Client: The target is 2-heptyl-1-hydroxyquinolin-4(1H)-one methyltransferase from Mycobacteriales, and the binder is a nanobody of 124 residues. Here are the two starting sequences.

Target: MTENLQDMFESSYRGEAPEQLAARPPWSIGQPQPEILKLIEQGKVHGDVLDAGCGEAATALYLAERGHTAVGLDAAPTAIQLAKGYAAERGLTNVTFDVADISNFTGYDGRFGTIIDSTLFHSMPVELREGYQQSIVRAAAPGANYIVLVFDKAAFPPDIDGPHPVSEPELREIVSKYWTVDDISPARLYANGDGFQDGGAQRFAEFREESNGWVSMAGWLLQAHRD

Starting nanobody: QVQLVESVGGLVQPGDSLRLSCAASGPKFNSYNLAWFRQVPGKEREFVSHIAWIGYAQYADSVEGRFTISRDSAKRTVYLQMNTLAPEDTAAYYCAARRGFFDWSLLASSFDSWGQGTLVTVSS

Predicted starting complex, target first:
Amino acid sequence: MTENLQDMFESSYRGEAPEQLAARPPWSIGQPQPEILKLIEQGKVHGDVLDAGCGEAATALYLAERGHTAVGLDAAPTAIQLAKGYAAERGLTNVTFDVADISNFTGYDGRFGTIIDSTLFHSMPVELREGYQQSIVRAAAPGANYIVLVFDKAAFPPDIDGPHPVSEPELREIVSKYWTVDDISPARLYANGDGFQDGGAQRFAEFREESNGWVSMAGWLLQAHRD
Amino acid sequence: QVQLVESVGGLVQPGDSLRLSCAASGPKFNSYNLAWFRQVPGKEREFVSHIAWIGYAQYADSVEGRFTISRDSAKRTVYLQMNTLAPEDTAAYYCAARRGFFDWSLLASSFDSWGQGTLVTVSS
Repeated sequence: MTENLQDMFESSYRGEAPEQLAARPPWSIGQPQPEILKLIEQGKVHGDVLDAGCGEAATALYLAERGHTAVGLDAAPTAIQLAKGYAAERGLTNVTFDVADISNFTGYDGRFGTIIDSTLFHSMPVELREGYQQSIVRAAAPGANYIVLVFDKAAFPPDIDGPHPVSEPELREIVSKYWTVDDISPARLYANGDGFQDGGAQRFAEFREESNGWVSMAGWLLQAHRD
Repeated sequence: QVQLVESVGGLVQPGDSLRLSCAASGPKFNSYNLAWFRQVPGKEREFVSHIAWIGYAQYADSVEGRFTISRDSAKRTVYLQMNTLAPEDTAAYYCAARRGFFDWSLLASSFDSWGQGTLVTVSS
């Protein structure tokens, strides 16, 4: 296998020189994505929480600080070490992190009342989507909520060798095999904007410069549940 | 597979400016992350600047504020504008490329396509 989830995500976090450590990806915004944060504040999170593809774990850490029990899973060992360090620094004992293949994991059967996919969905090879859905639905408790924030395919040039964004019908088809889809709405994915030249509108259909110095691109916010 | 060819460098005085260009040939130019590295004889290649395919630019601390990387999709070219040059900027400059949205490493080993290099000399 020439590529797998662990190798893909580990290269994003591998930094061995001080200047390389300071040059984090623009999507490292130091907090949950605003669209996810809105749902958290609306009370859409219940039970134990899985932060699927957690990265440095802004979402899991945020939830743990507010009294939720959370688990973060990510394929990148470096990301998991960073997340553990942040939890320890903040004195959090209600969050745990493991290195895992999100498309094929066990050990959490029926555990989670809420599963959050903040930008993981477009980050995996498309052939892993079925195993991912099977793994997380097995980990879900009865009545679990499933929340996805994912890039809109229409925001991207057609021949990129990068993320795997989705159309609304494509996202609905994939998720509805295992979940009852409650809503799919237009949404925004945010990133640091300080390194972009001339804005991004020339390259992307939905690129937006935000008043706070961030940038954003179009996506979908999916909410689903199981019985 | 992308092929990269740098412009001719030059001999300049301290405080001068110089612009390097790197022409790319091959498919999918718009999907490439592009970078400049430099090398002084006897030392390892040093990161100078990177521009991701999404248009996000990054710089080594030693050149930030003086150097600007940019790209032109129509001309299939990446540029390095070097201002306020100093003797310590003397090096062979290399254009480099890699594909992939998720690879943000600034190590030379993360780049799989390289130009032949061009010499920039700043008088001491």

Where does the nanobody sit, and what kind of evidence is this?

Consultant: Everything here is computed: both the complexes and the binding outcomes come from modelling, and nothing is measured. Residue numbers run sequentially along each chain. The modelled site on the target combines a loop from Gln20 to Trp27, a second from Phe156 to Pro163, a third from Asp194 to Gln197, and nearby helix residues such as Ser123 and Arg203. In the starting design, the binder's CDR2 covers the Asp194 loop and the Phe156 loop, with Trp53, Ile54 and Tyr56 doing much of the work. Its CDR3 places Phe101 and Trp104 around the target's Trp27, while Arg99 forms a salt bridge with the target's Asp161.

Client: The first candidate carries I54F + D103E. What happens?

Consultant: Predicted affinity increases, and this candidate becomes the working design. Ile54, in CDR2, already touches the target's Phe196 and Phe204; Phe54 keeps both and adds Pro26. In CDR3, Asp103 has no steady target contact, whereas Glu103 hydrogen-bonds to the target's Ser11, despite lying near the like-charged Glu3. A larger aromatic side chain plausibly suits the greasy patch around residue 54, but the two mutations are not separated here.

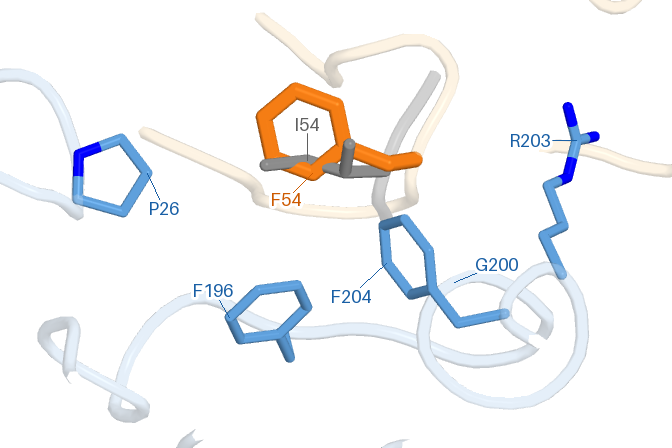
I54F in close-up, with the old side chain gray, the new one orange, and the target's Pro26, Phe196 and Phe204 among the residues in blue. Each close-up shows one of several predicted models, with close polar atoms joined by dashes; a bond that most other predictions lack is treated as absent in the text.

Client: Next is F101A, in CDR3. How does it compare?

Consultant: Predicted affinity stays about the same, so the working design is kept. Phe101 lies against the target's Trp27, Gly162 and Pro163; Ala101 keeps the last two but loses Trp27. Meanwhile the binder's Phe54 gains contact with Trp27, and its Phe102 reaches His122 and Pro163. Those neighbors may offset the lost ring.

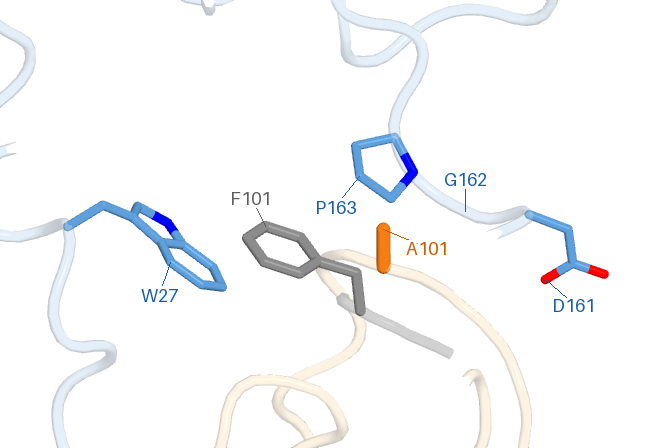
F101A beside the target's Trp27, Asp161, Gly162 and Pro163.

Client: And S105H, also in CDR3?

Consultant: Predicted affinity decreases, and the mutation is dropped. Ser105 pairs backbone to backbone with the target's Ser11 and touches Arg14. His105 contacts Met8 instead, and the whole pose shifts: the binder's Tyr56 loses its hydrogen bond to Asp194, and Phe102 its backbone pairing with Ser12. The likely problem is size, since histidine is much bulkier than serine.

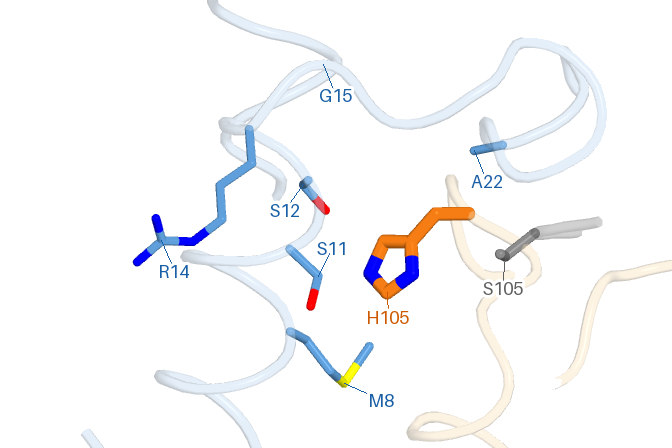
S105H near the target's Met8, Ser11, Ser12 and Arg14.

Client: What does Y56Q do in CDR2?

Consultant: It causes a large decrease in predicted affinity, so Tyr56 stays. That tyrosine rests on the target's Pro26, Gly195 and Phe196 and hydrogen-bonds to Asp194. With Gln56 the model no longer places the binder reliably, so there are no new contacts to read. Glutamine is polar but has no aromatic ring, which may leave the proline and phenylalanine poorly covered.

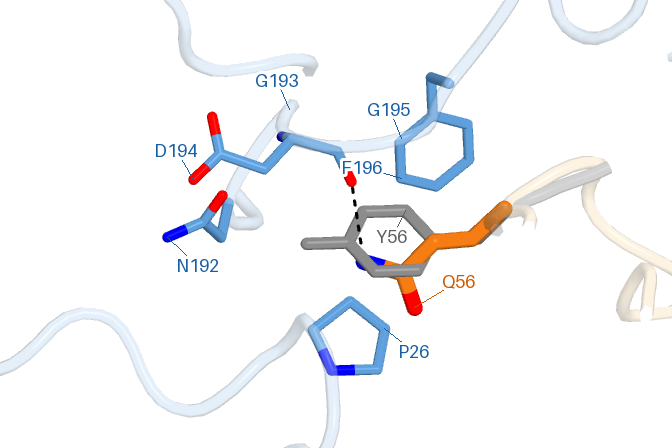
Y56Q among the target's Pro26, Asp194, Gly195 and Phe196.

Client: Two positions along is Q58T. What is its effect?

Consultant: Predicted affinity increases, and Thr58 joins the working design. Gln58 only grazes the target's Ala23 and Arg24, while Thr58 sits firmly against Ala23. Elsewhere, the binder's Trp104 and Leu106 gain backbone pairings with the target's Ala23 and Leu21, though Ala57 gives up its contact with Gln197. A compact side chain with a methyl group probably suits small, nonpolar Ala23 better than a long polar one.

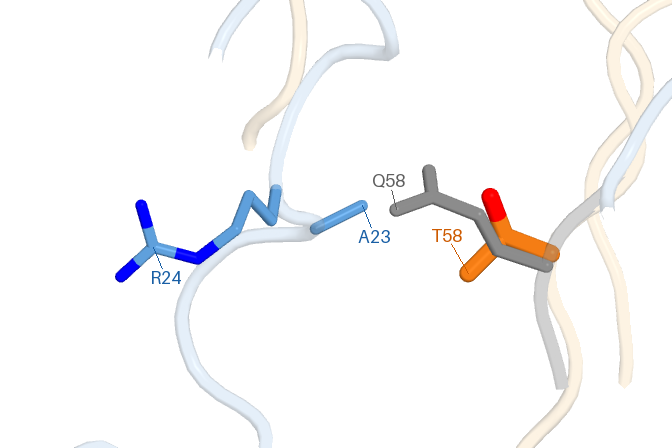
Q58T facing the target's Ala23 and Arg24.

Client: The next candidate combines A57Q + F101L + W104H. How does it fare?

Consultant: Predicted affinity decreases greatly, and the working design stands. Before the change, Ala57 pairs through its backbone with the target's Gly195, Phe101 covers Trp27, Gly162 and Pro163, and Trp104 lies along Pro25, Pro26 and Trp27. Afterward, the model gives no dependable placement for any of the three. The loss belongs to the set; no single mutation can be blamed from this candidate.

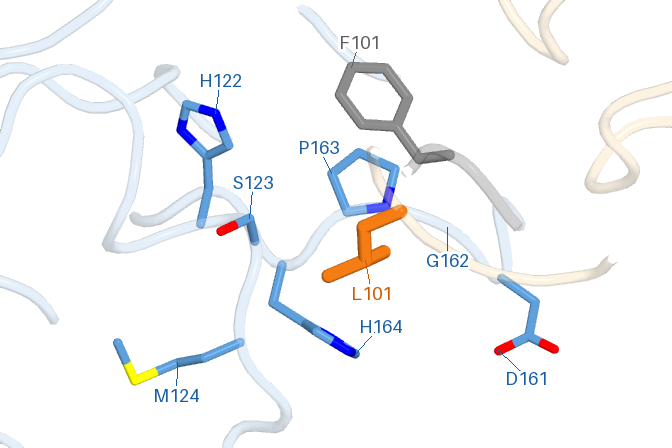
F101L, one of the three mutations, near the target's Ser123, Asp161, Gly162 and Pro163.

Client: Then N30D + Y59P + F102Y, spread over CDR1, CDR2 and CDR3?

Consultant: Predicted affinity increases, and all three enter the working design. Asn30 has no steady contact, whereas Asp30 lies against the target's Arg203 and hydrogen-bonds to it through its backbone. Tyr59 gives up a hydrogen bond to Gln197, and Pro59 offers only a slight touch on Gln20. Tyr102 keeps Phe102's contacts with Trp27 and Ser123 and adds Pro163. Opposite charges make Asp30 a sensible neighbor for Arg203, but the share owed to each mutation is unknown.

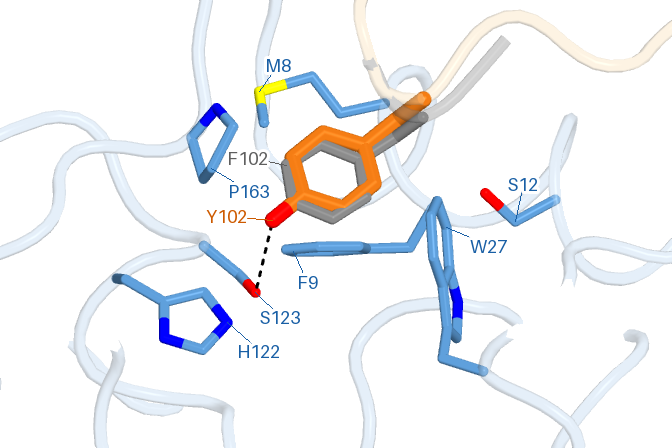
F102Y, one of the three mutations, near the target's Trp27, Ser123 and Pro163.

Client: What about F101E + Y102F?

Consultant: The pair brings a large decrease in predicted affinity and is not kept. Phe101 covers Trp27, Gly162 and Pro163 on the target; Glu101 holds only Gly162. Phe102 retains Tyr102's contacts and adds His122. The binder's Tyr56 also loses its hydrogen bond to Asp194. The contacts at 101 suffer more than those at 102, but this candidate alone cannot divide the effect.

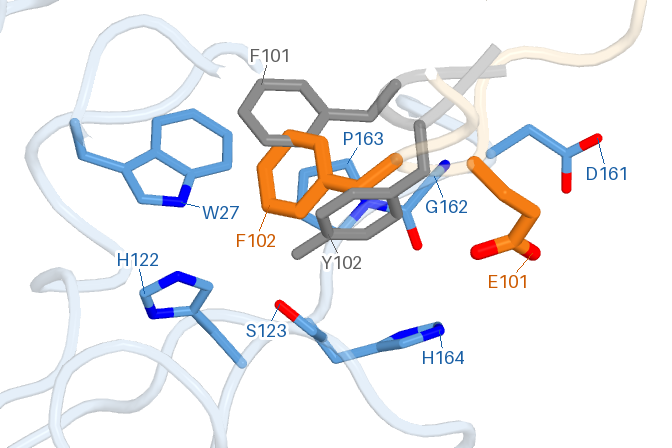
F101E and Y102F around the target's Trp27, Ser123, Gly162 and Pro163.

Client: And F101E by itself?

Consultant: Predicted affinity again falls far, so Phe101 remains. Here the single mutation is enough for a large loss. Glu101 makes only fleeting contact with the target's Met8, Asp161 and Gly162, and the binder's Tyr102 comes away from Trp27. A new salt bridge between Asp30 and Arg203 does not make up for this. A negative charge probably sits badly in a mostly nonpolar spot, which would also fit neutral Ala101 having been tolerated in an earlier working design.

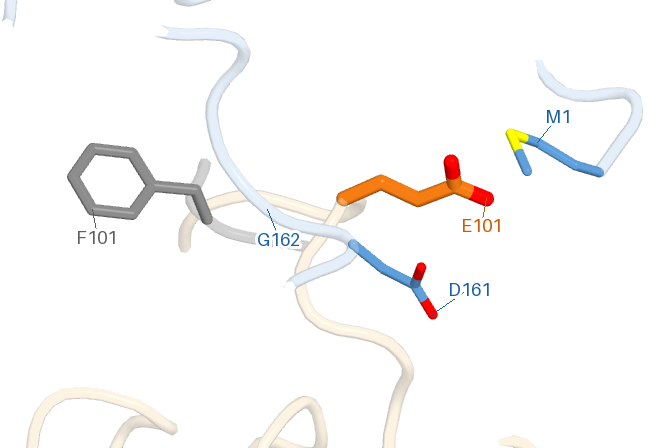
F101E with the old binder laid onto the new pose, near the target's Met1, Asp161 and Gly162.

Client: Position 105 comes up again, with S105N. What is the result?

Consultant: Predicted affinity decreases greatly, and Ser105 is retained. In the current pose Ser105 makes only light contact with the target's Leu21 and Ala22, and Asn105 keeps just a trace of Leu21. The larger change is a shifted pose: the binder's Tyr56 loses Asp194, Thr58 loses Ala23, and Trp53 loses Phe204. Asparagine is larger than serine, so crowding may again be the cause, as with histidine.

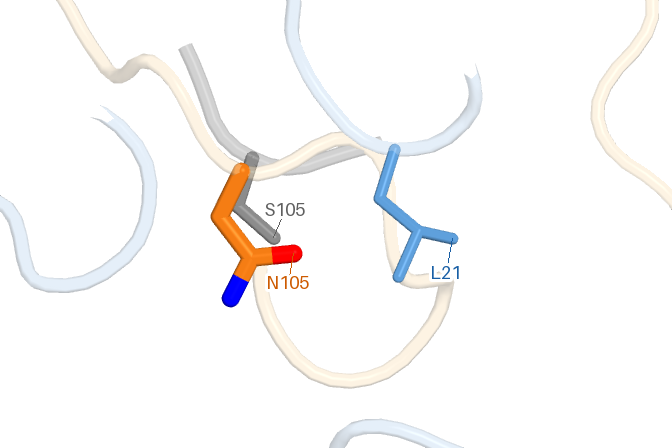
S105N with the old binder laid onto the new pose, beside the target's Leu21.

Client: How does W104R behave?

Consultant: It produces a large decrease in predicted affinity and is set aside. Trp104 spreads over the target's Ala23, Pro25, Pro26 and Trp27, and its backbone pairs with Ala23. With Arg104 the model loses any trustworthy placement. Swapping a broad aromatic surface for a flexible, charged chain is a plausible reason in such a nonpolar pocket.

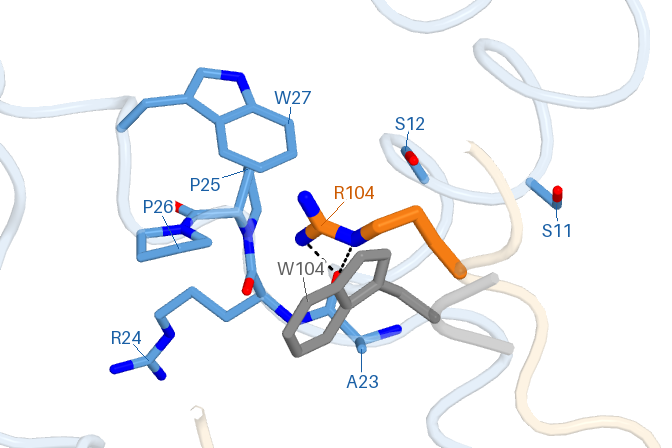
W104R near the target's Ala23, Pro25, Pro26 and Trp27.

Client: The following candidate joins F101E + S105N. What do the two do together?

Consultant: Predicted affinity drops far below that of the working design, which is unchanged. Glu101 now touches the target's Ser123 rather than Trp27, Gly162 and Pro163, while Asn105 only brushes Leu21 and Thr78. The pose shifts, and Tyr56 and Thr58 lose Asp194 and Ala23. Each mutation is also strongly unfavorable alone, so the result is consistent with both earlier candidates.

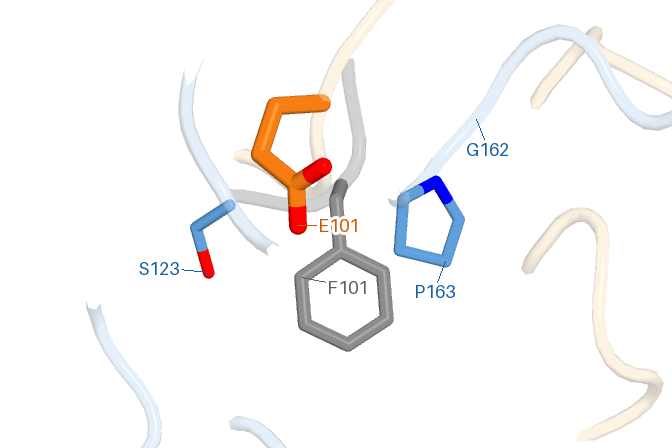
F101E from the double mutant, with the old binder laid onto the new pose, near the target's Ser123, Gly162 and Pro163.

Client: What about I51V + F101L + L107V, three changes between nonpolar residues?

Consultant: Even so, predicted affinity decreases greatly, and none is adopted. Residue 51 has no steady target contact before or after. Leu101 keeps Gly162 and Pro163 but loses Trp27, and residue 107 trades a light touch on Leu21 for equally light ones on Glu16 and Pro18. These contacts do not account for so large a drop, nor do they show which mutation matters most.

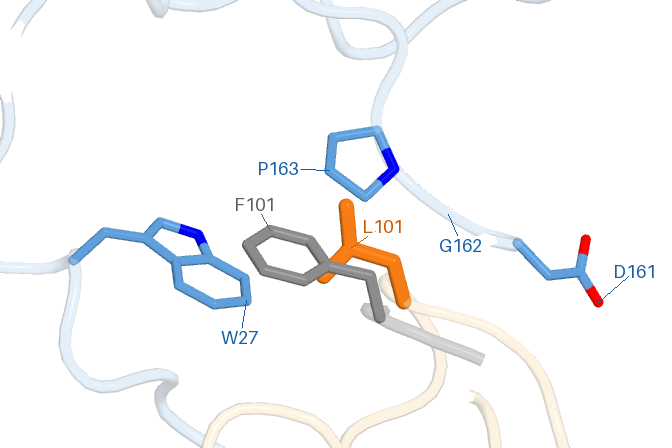
F101L, one of the three mutations, near the target's Trp27, Asp161, Gly162 and Pro163.

Client: And R99H + G100K + F101L, three neighbors in CDR3?

Consultant: Predicted affinity falls sharply, and the working design keeps its original trio. Arg99 forms a salt bridge with the target's Asp161, Gly100 lightly touches the same residue, and Phe101 covers Trp27. The mutated loop has no reliable modelled position. Histidine carries a positive charge less dependably than arginine, which may weaken the pairing with Asp161, but the three effects cannot be untangled.

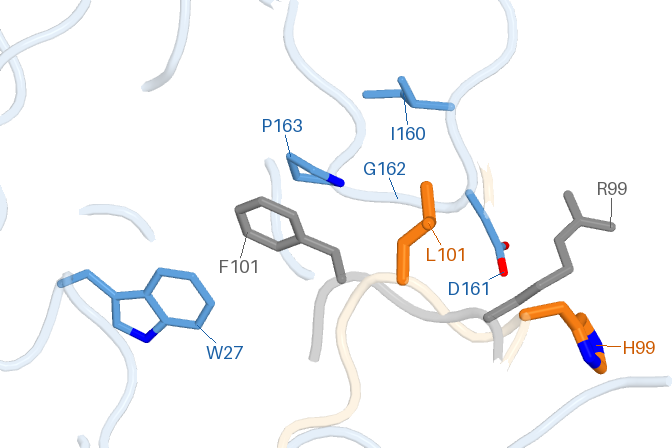
R99H and F101L laid onto the earlier design's pose, near the target's Trp27, Asp161 and Pro163.

Client: Now F54I + Y102F, which puts two earlier residues back. What follows?

Consultant: Predicted affinity decreases greatly, so Phe54 and Tyr102 stay. Ile54 still reaches the target's Pro26, Phe196 and Phe204, and Phe102 loses only Pro163. The binder's Trp53 also leaves Arg203, while Asp30 gains a salt bridge to it. Such modest changes do not explain the size of the loss, and the pair leaves the responsibility undivided.

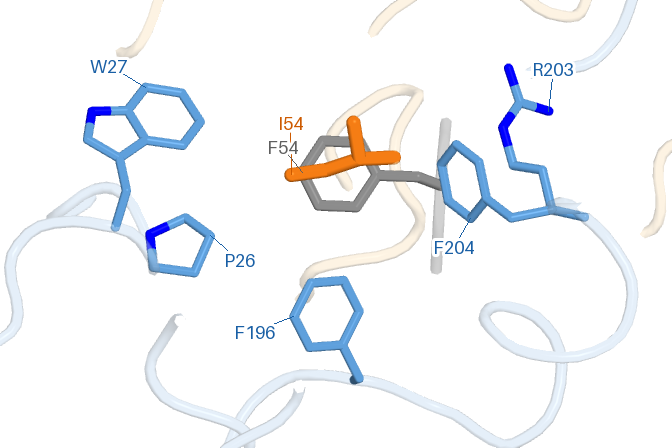
F54I, one of the two mutations, near the target's Pro26, Phe196 and Phe204.

Client: How does G55A + Y56T + F101M compare?

Consultant: It shows a large decrease in predicted affinity and is rejected. Gly55 skims the target's Gly195 and its neighbors, Tyr56 holds Pro26, Phe196 and Asp194, and Phe101 covers Trp27. No dependable pose remains after the changes. Threonine lacks tyrosine's ring, a likely handicap given the Y56Q result, but the other two mutations may contribute.

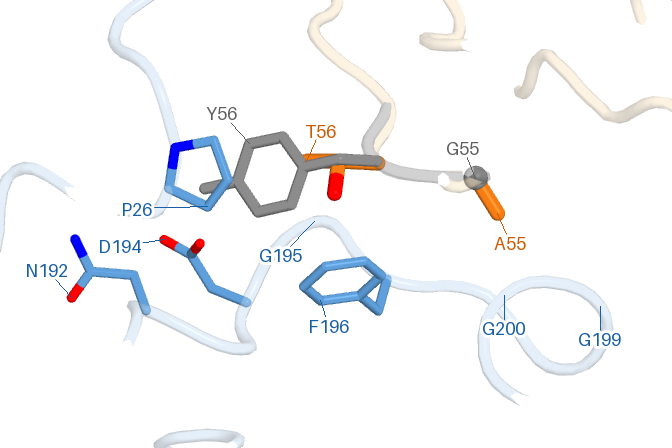
G55A and Y56T laid onto the earlier design's pose, near the target's Pro26, Asp194, Gly195 and Phe196.

Client: And W53I + F101E?

Consultant: Predicted affinity decreases greatly, leaving the working design in place. Trp53 spans the target's Pro157, Ile160, Arg203 and Phe204; Ile53 retains a backbone hydrogen bond to Arg203 and touches Pro163. Glu101 has no steady contact at all. Since F101E alone already costs a great deal, the effect of W53I remains unknown.

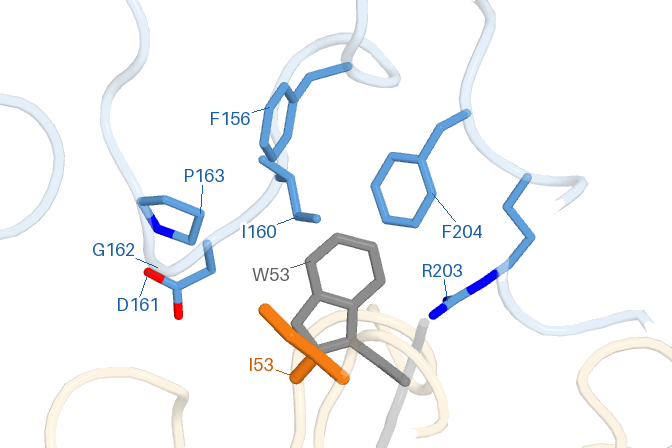
W53I, one of the two mutations, near the target's Ile160, Pro163, Arg203 and Phe204.

Client: Which design is best overall?

Consultant: The one carrying N30D + I54F + Q58T + Y59P + F102Y + D103E. Its predicted affinity is far higher than the starting design's, and its modelled interface is held with moderate confidence.

Final nanobody: QVQLVESVGGLVQPGDSLRLSCAASGPKFDSYNLAWFRQVPGKEREFVSHIAWFGYATPADSVEGRFTISRDSAKRTVYLQMNTLAPEDTAAYYCAARRGFYEWSLLASSFDSWGQGTLVTVSS

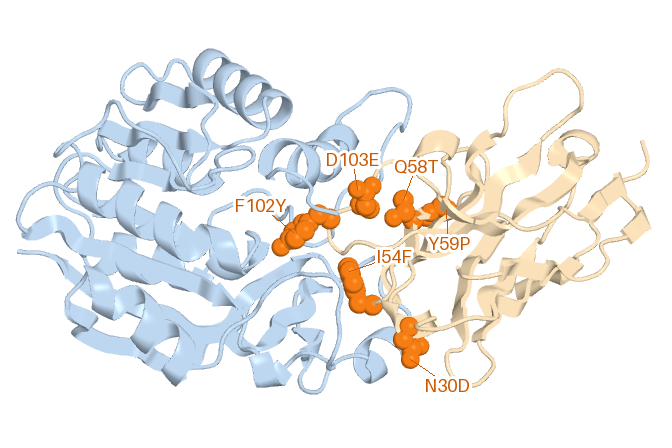
The whole final complex, with the target pale blue, the binder pale orange, and the side chains that differ from the start shown as orange spheres.

Client: So what does this target want from a binder?

Consultant: The predictions favor aromatic side chains over its nonpolar surfaces. Tyr56 against Pro26 and Phe196, with its hydrogen bond to Asp194, and Trp104 along Pro25, Pro26 and Trp27 have the clearest support, because replacing either one alone is costly. At 101, phenylalanine is favored and glutamate is the one to avoid; alanine was neutral in an earlier design, while leucine and methionine appear only in losing combinations. Phe54 and Tyr102 belong to the best design, but their separate contributions are unproven, as is that of Trp53.

Small residues are favored where the binder runs close to the Gln20 to Ala23 stretch: threonine at 58, and serine at 105, where both larger replacements do worse. Charge is best matched to its partner, with Arg99 facing Asp161 and Asp30 beside Arg203, although neither position was tested alone. The main things to avoid are a negative charge at 101, bulk at 105, and the loss of the aromatic ring at 56 or 104.